The target was the coat protein of a Leviviricetes virus, one of the RNA phages that infect bacteria. Its site offered an exposed strand edge, with hydrophobic helix surfaces alongside and polar and charged residues around the margin.

Target sequence: MLGDLTLNTLTFVKTEADSQTGSKWKETSRGVNLPENLTLRSQPYVDSKTKKSGIQTQLFLERIVTLADTTLGGPSASLVVRVPSDSGVVASDVASLITRLVNLLHGTSNTLGLDLKDEIFNDGQK

Starting binder sequence: QAELLLAIAMSAGGIPVALFIFKNAPPGSGAWDAMSEEEQEEFLEEMPLPADPTPEELEAFRERLRALMRRQREEQ

Predicted complex (target, then binder):
């Protein structure tokens, strides 16, 4: 079971450890009303076409800010991974895949060589 | 009201992964949970990457991803 987390220098305090709603963490350095919220949820799945089953894990991170129209909202990212129950799939396979995906989006020296941060996050600046 | 920056799926070694990134969204907005089971399965099939891709396959995947990102940005 994961405890509190430090992600990119920010401390996420665990607020919920429930197998039905998943684990939740909250980062509140900007005040309790403007948190970053992290949710980790795992649940079984069955692919309707192949009938194979496994565990689906969903990670959701959001940063809540006050928008220009005074409502709350902000940037967010979700990662969903389906790991089949087949005996050939191990934790290191999953970790390596996630590392390659992260390097695709953010790394300047990844094997795919994409610089997606400017195209994704800087969409109105030329 | 939601501004989607990226929605992609990839698979390697039989492990499908989906990623969603929003520039702006209401609190608690989850694109994956808003999809039906059929839509989720179809989404996971859209951007396959072979488990042991050749350099040509990697470059083709890179080009498809850049094109997808341009279309997603322009549709907002």
């Amino acid at each position: 079971m994961l405890g509190d987390l430090t992600l990119n220098t920010l401390t996420f305090v665990k607020t919920e450890a429930d197998s039905q709603t998943g684990s939740k963490w909250k980062e509140t350095s900007r005040g309790v009303n403007l948190p970053e919220n992290l949710t980790l949820r795992s649940q079984p799945y069955v692919d309707s076409k192949t009938k194979k089953s496994g565990i689906q894990t969903q990670l959701f991170l959001e940063r809540i800010v006050t928008l220009a129209d005074t409502t709350l909202g902000g940037p967010s990212a979700s990662l969903v991974v389906r790991v089949p129950s087949d005996s050939g799939v191990v934790a290191s396979d999953v970790a390596s895949l996630i590392t390659r995906l992260v390097n695709l989006l953010h790394g300047t020296s990844n094997t795919l060589g994409l610089d997606l941060k400017d195209e994704i996050f800087n969409d109105g600046q030329k | 009201q939601a501004e989607l920056l990226l929605a992609i799926a990839m698979s390697a070694g039989g492990i499908p992964v989906a990623l969603f990134i929003f520039k702006n969204a209401p609190p608690g907005s989850g694109a994956w949970d808003a999809m039906s089971e059929e839509e989720q399965e179809e989404f996971l099939e859209e951007m396959p990457l072979p488990a042991d891709p050749t350099p040509e396959e990697l470059e083709a995947f890179r080009e498809r991803l850049r094109a997808l990102m341009r279309r997603q940005r322009e549709e907002q």

All structures and binding changes described here were computed, not measured in the lab. The starting design, a 76-residue minibinder, had two strands, two helices and connecting loops. Its second strand paired with the target's backbone from Gly74 to Arg82.

The first mutant had glutamine in place of Pro16 and arginine in place of Glu41. Its predicted affinity stood above that of the starting design. In the second strand, Gln16 kept proline's backbone hydrogen bond to target Arg82 but lost the packing against it. In the first helix, Glu41 had hydrogen-bonded to target Ser48 beside the like-charged Asp47, whereas arginine only grazed Ser48. Glutamine suits a strand better than proline, which may have helped, but neither mutation was tested alone. Both were carried forward as the running best.

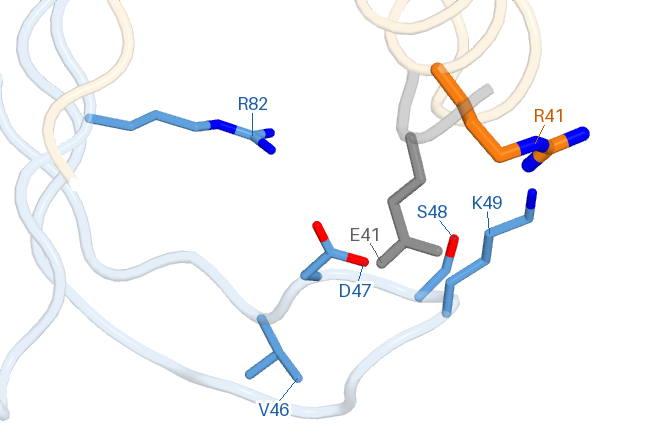
Arginine in place of Glu41 near target Asp47, Ser48 and Lys49, with the old side chain gray, the new one orange and target residues blue. Only one of the repeated predictions is pictured each time, with dashes for its possible hydrogen bonds; the text follows the consensus of the predictions, so the two can differ.

Next came leucine in place of Phe22, glycine in place of Pro27 and tryptophan in place of Leu49. The predicted verdict was a loss. Leu22 preserved the backbone bond to target Ser76, and Trp49 shifted its loop's contact from target Leu112 to Leu104. Pro27, also in a loop, had rested on target Ile64, Leu72 and Gly73, which glycine hardly reached. Losing that rigid, nonpolar ring was one plausible cause.

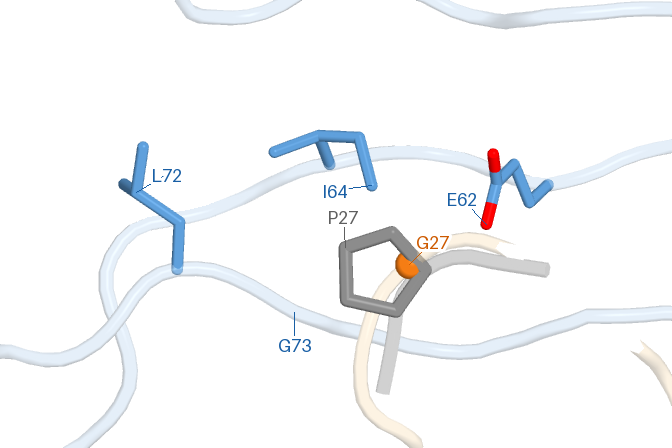
Glycine in place of Pro27, with target Glu62, Ile64, Leu72 and Gly73.

For histidine in place of Met10, the predicted binding outcome against the running best was a loss. From the first strand, methionine had lain across target Leu97, Leu101 and Leu104, while histidine reached only Leu97. A flexible, nonpolar chain apparently suited these helix leucines better than a polar ring.

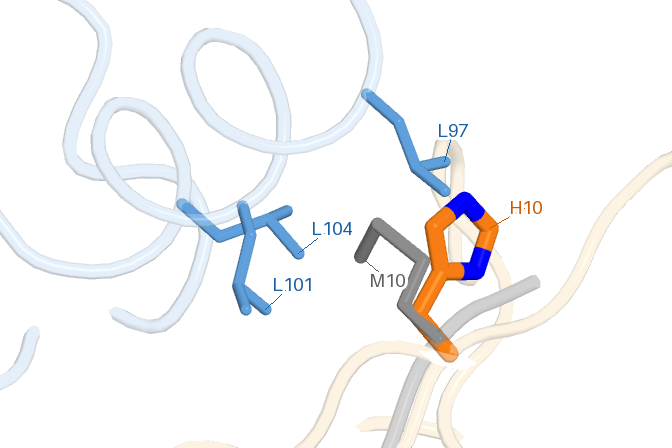
Histidine in place of Met10, with target Leu97, Leu101 and Leu104.

With glutamate in place of Met10, aspartate in place of Asn24 and phenylalanine in place of Leu58, modelled affinity fell below that of the running best. Glu10 formed a salt bridge with target Arg100 but gave up Leu104. Asp24 stayed against target Leu67, and Phe58, in the second helix, added target Leu116 to Leu112. The blame could not be divided, though a charge among leucines may have cost more than the salt bridge repaid.

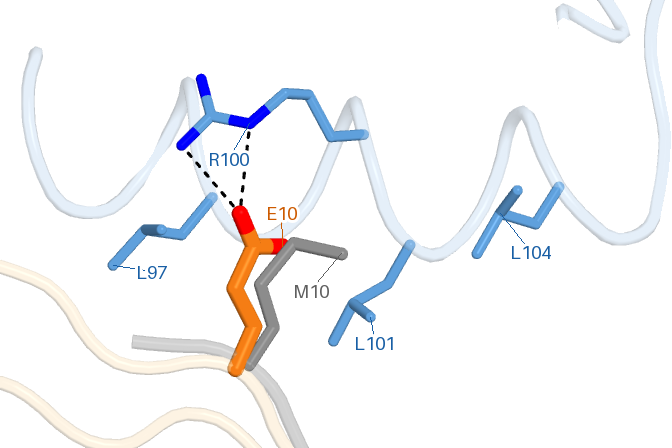
Glutamate in place of Met10, with target Leu97, Arg100, Leu101 and Leu104.

Tryptophan in place of Ser11, together with methionine in place of Ala12, drew the verdict of a large predicted loss. Both original first-strand residues had been close to target Leu97, with alanine packed against it. The mutant could not be placed reliably on the target, so crowding by the larger side chains remained a guess.

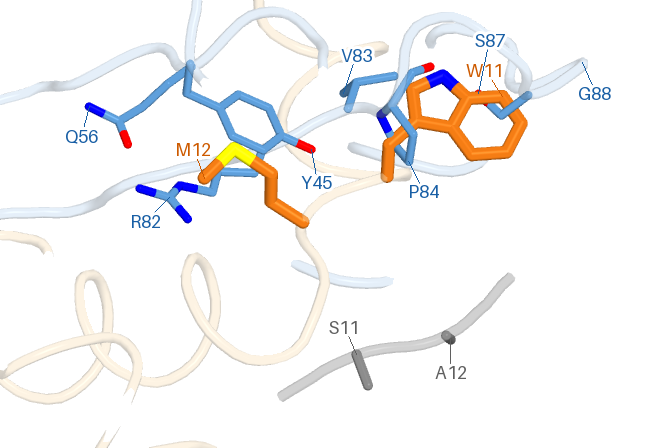
Tryptophan in place of Ser11 and methionine in place of Ala12, laid onto the earlier pose near target Arg82, Val83 and Pro84.

The computed binding outcome for methionine in place of Leu5 was a wash. This first-strand side chain traded target Ile120 for neighboring Phe121, one hydrophobic contact for another. Leucine was retained.

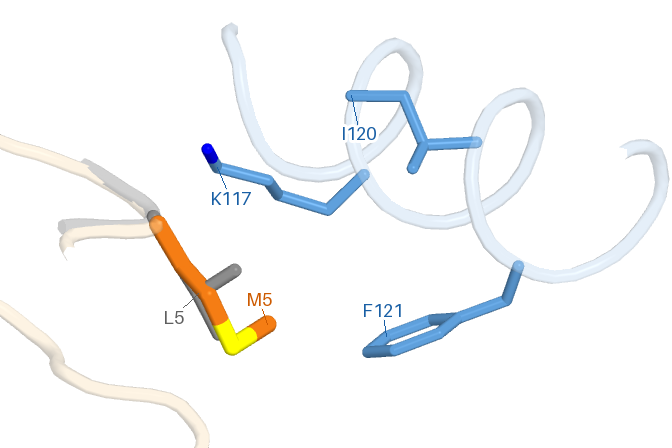
Methionine in place of Leu5, with target Lys117, Ile120 and Phe121.

With glycine in place of Leu6, arginine in place of Lys23 and asparagine in place of Gly30, predicted affinity stood below that of the running best. Position 6 made only glancing contact either way. Arg23 gained a hydrogen bond to the backbone of target Phe121, and the loop's Asn30 exchanged a bond to target Ser78 for one to Gln58. Nearby, binder Ala31 lost target Phe60 and binder Trp32 lost its backbone bond to Gln58. A disturbed loop, or a first strand loosened by glycine, may have outweighed the new bonds.

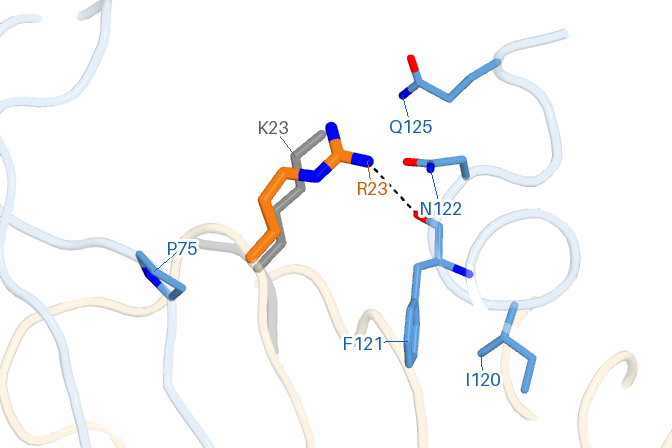
Arginine in place of Lys23, with target Pro75, Ile120, Phe121 and Asn122.

Leucine in place of Met69 was assessed alone, and the predicted verdict was a gain. In this comparison, neither residue held a steady target contact from its position in the second helix. Salt bridges appeared elsewhere, from binder Asp52 to target Arg100 and from binder Arg66 to target Glu119. Leucine may have settled the helix, an indirect effect at most. It joined the running best.

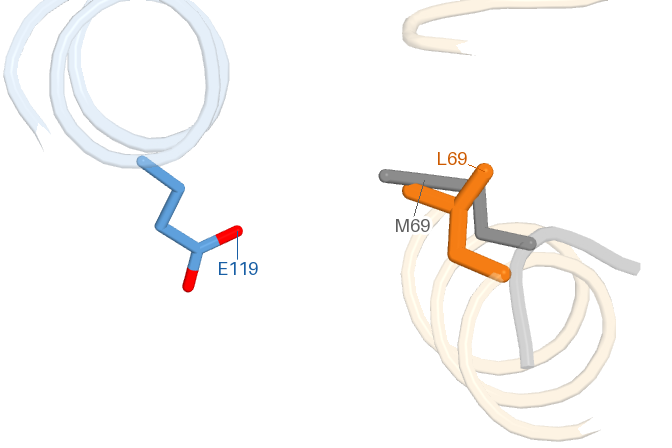
Leucine in place of Met69, with target Glu119.

For phenylalanine in place of Ile15 and arginine in place of Glu45, the modelled binding outcome was a loss. From the second strand, Phe15 kept isoleucine's contacts with target Val89, Asp93, Val94 and Leu97 and added Val83. However, Arg45 in the first helix forfeited glutamate's salt bridge to target Lys49, and binder Ala12 left Leu97. Either the charge reversal or the bulkier ring could have been responsible.

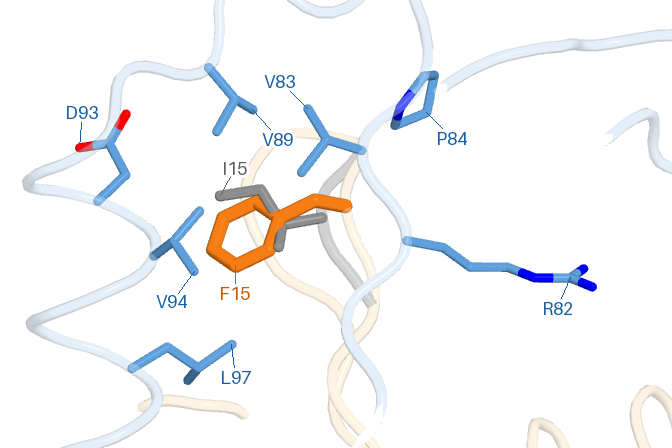
Phenylalanine in place of Ile15, with target Val83, Val89, Asp93, Val94 and Leu97.

With tryptophan in place of Ile15, lysine in place of Pro27 and tryptophan in place of Gly30, expected affinity stood far below that of the running best. No dependable binding arrangement emerged. Ile15 and Pro27 had each occupied a largely hydrophobic patch, and Gly30 had skimmed target Phe60, Ser76 and Ser78. Excess bulk or a misplaced charge was plausible, but there were no new contacts to check.

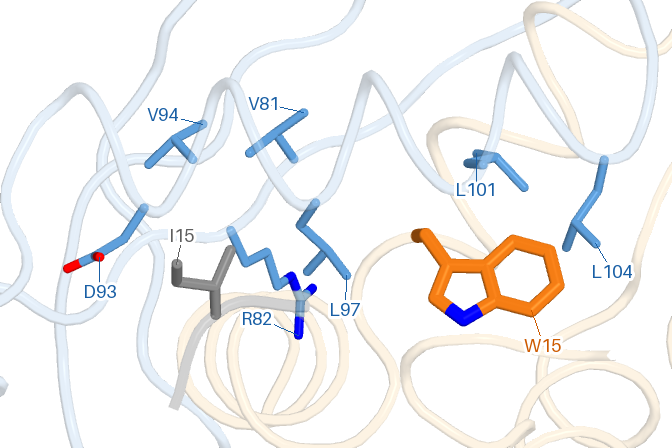
Tryptophan in place of Ile15, laid onto the earlier pose near target Asp93, Val94 and Leu97.

Another mutant carried tyrosine in place of Pro27, histidine in place of Ala31 and isoleucine in place of Arg62. The verdict was a large predicted loss. Tyr27 still lay against target Ile64 and Leu72 and added hydrogen bonds to Asn37 and Leu72, while His31 bonded to target Ser76. In the second helix, Ile62 replaced a hydrogen bond to the backbone of target Thr111 with packing on Leu114. Binder Trp32 and Asp33 both lost bonds to target Gln58. These exchanges hardly explained so large a drop, though all three mutants lacking Pro27 had now fared worse, suggesting that its rigidity mattered.

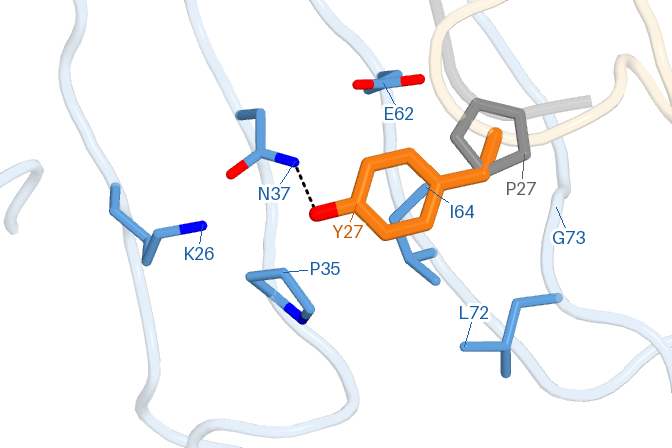
Tyrosine in place of Pro27, with target Asn37, Glu62, Ile64 and Leu72.

For serine in place of Ala25, tyrosine in place of Ser29 and glutamine in place of Pro48, the predicted binding outcome was a gain. At the end of the second strand, Ser25 kept the backbone pairing with target Gly74 and added a hydrogen bond to Ser76. Its neighbor Asn24 regained a bond to Gly74. In the loops, Tyr29 only brushed target Phe60, and position 48 had no steady contact before or after. A small hydroxyl may have secured the end of the pairing, but serine's share was not isolated. All three mutations were carried forward.

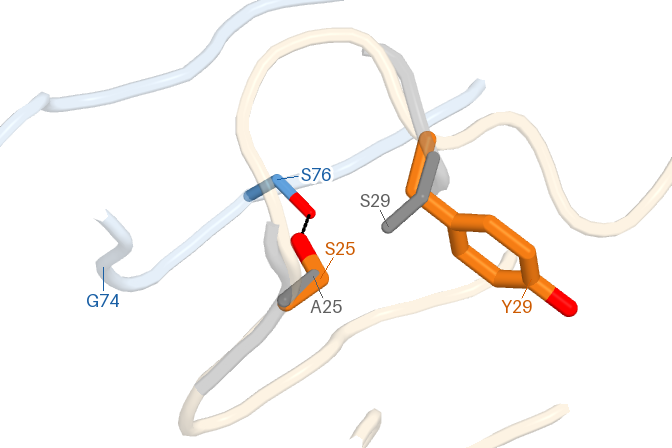
Serine in place of Ala25 and tyrosine in place of Ser29, with target Gly74 and Ser76.

With alanine in place of Leu5, glutamate in place of Pro53 and valine in place of Arg62, computed affinity stood below that of the running best. Ala5 lost most of leucine's contact with target Ile120 and Phe121, and the loop's Glu53 lost proline's packing on target Leu104. Val62 lay against target Leu112 and Leu114 but could not supply arginine's hydrogen bond to the Leu112 backbone. Each mutation gave something up, so none could be singled out.

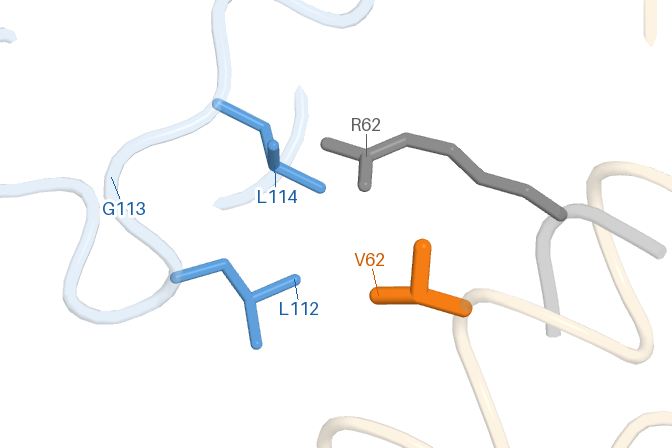
Valine in place of Arg62, with target Leu112, Gly113 and Leu114.

Glutamate in place of Leu4, on its own, brought a predicted verdict of a large loss. Neither side chain made steady contact with the target, and the changes elsewhere, including binder Pro53 leaving target Leu104, explained little. This first-strand leucine may have supported the binder's own fold, a role that a charged residue would fill poorly.

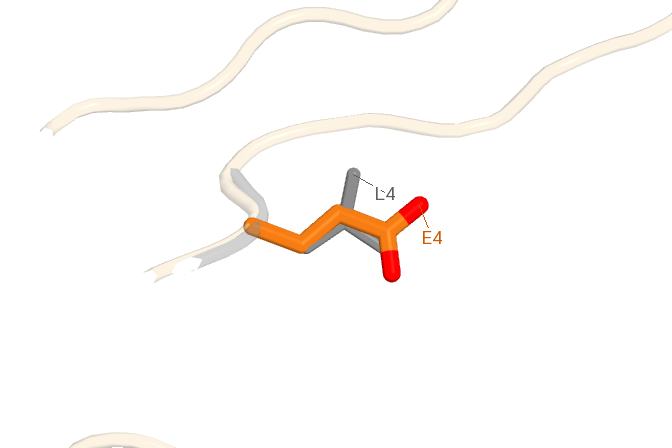
Glutamate in place of Leu4, with no target residue near enough to be drawn.

The modelled binding outcome for valine in place of Arg73 was a wash. Near the end of the second helix, neither residue engaged the target steadily. Contacts gained elsewhere, including a salt bridge from binder Arg66 to target Glu119, brought no clear benefit, and arginine stayed.

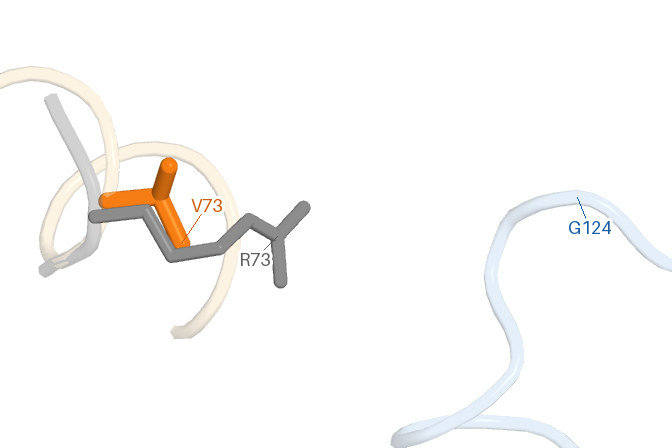
Valine in place of Arg73, with target Gly124.

With alanine in place of Leu5 and glutamate in place of Arg41, predicted affinity stood level with that of the running best. Ala5 kept target Phe121 but lost Ile120. Arg41 had lain against the like-charged target Lys49, whereas Glu41 sat by the like-charged Asp47 and restored the hydrogen bonds to Ser48. Unless the two mutations offset each other, this mixed-charge margin accepted either sign, and position 5 tolerated a smaller residue. Neither mutation was kept.

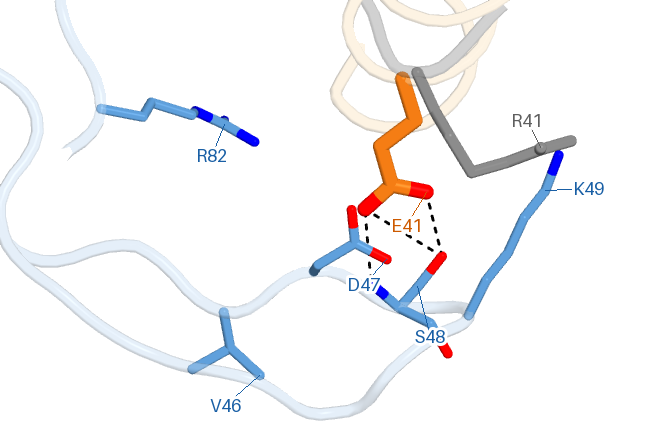
Glutamate in place of Arg41, with target Asp47, Ser48 and Lys49.

The best design overall therefore carried Gln16, Ser25, Tyr29, Arg41, Gln48 and Leu69. Its predicted binding was far better than that of the starting design, and its interface was modelled with confidence.

Final binder sequence: QAELLLAIAMSAGGIQVALFIFKNSPPGYGAWDAMSEEEQREFLEEMQLPADPTPEELEAFRERLRALLRRQREEQ

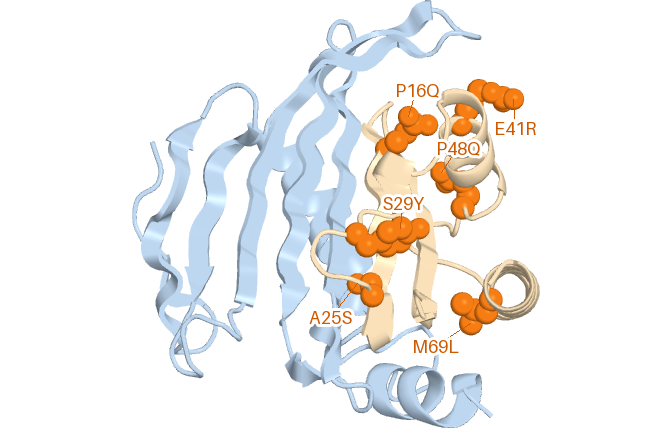
The whole final complex, with the target pale blue, the binder pale orange and the side chains that differ from the start as orange spheres.

The predictions favored a binder whose second strand, through positions 16, 18, 20, 22 and 25, paired with the target's backbone from Arg82 to Gly74. Beside that pairing, they favored a flexible nonpolar residue such as Met10 on target Leu97, Leu101 and Leu104, and an aliphatic one such as Ile15 by target Val89, Val94 and Leu97. The best design also held Pro27 against target Ile64 and Leu72, a small hydroxyl at binder position 25 beside target Ser76, and binder Arg62 bonded to the backbone of target Leu112, although these were varied only in combination. Away from steady contact, leucine was favored at binder positions 4 and 69, while positions 5, 41 and 73 appeared tolerant.

The predictions disfavored polar residues at binder position 10 and a negative charge at position 4. Combinations that added bulk at positions 11, 12 or 15, or replaced Pro27 or Gly30, also fared worse, even when the mutant made new contacts.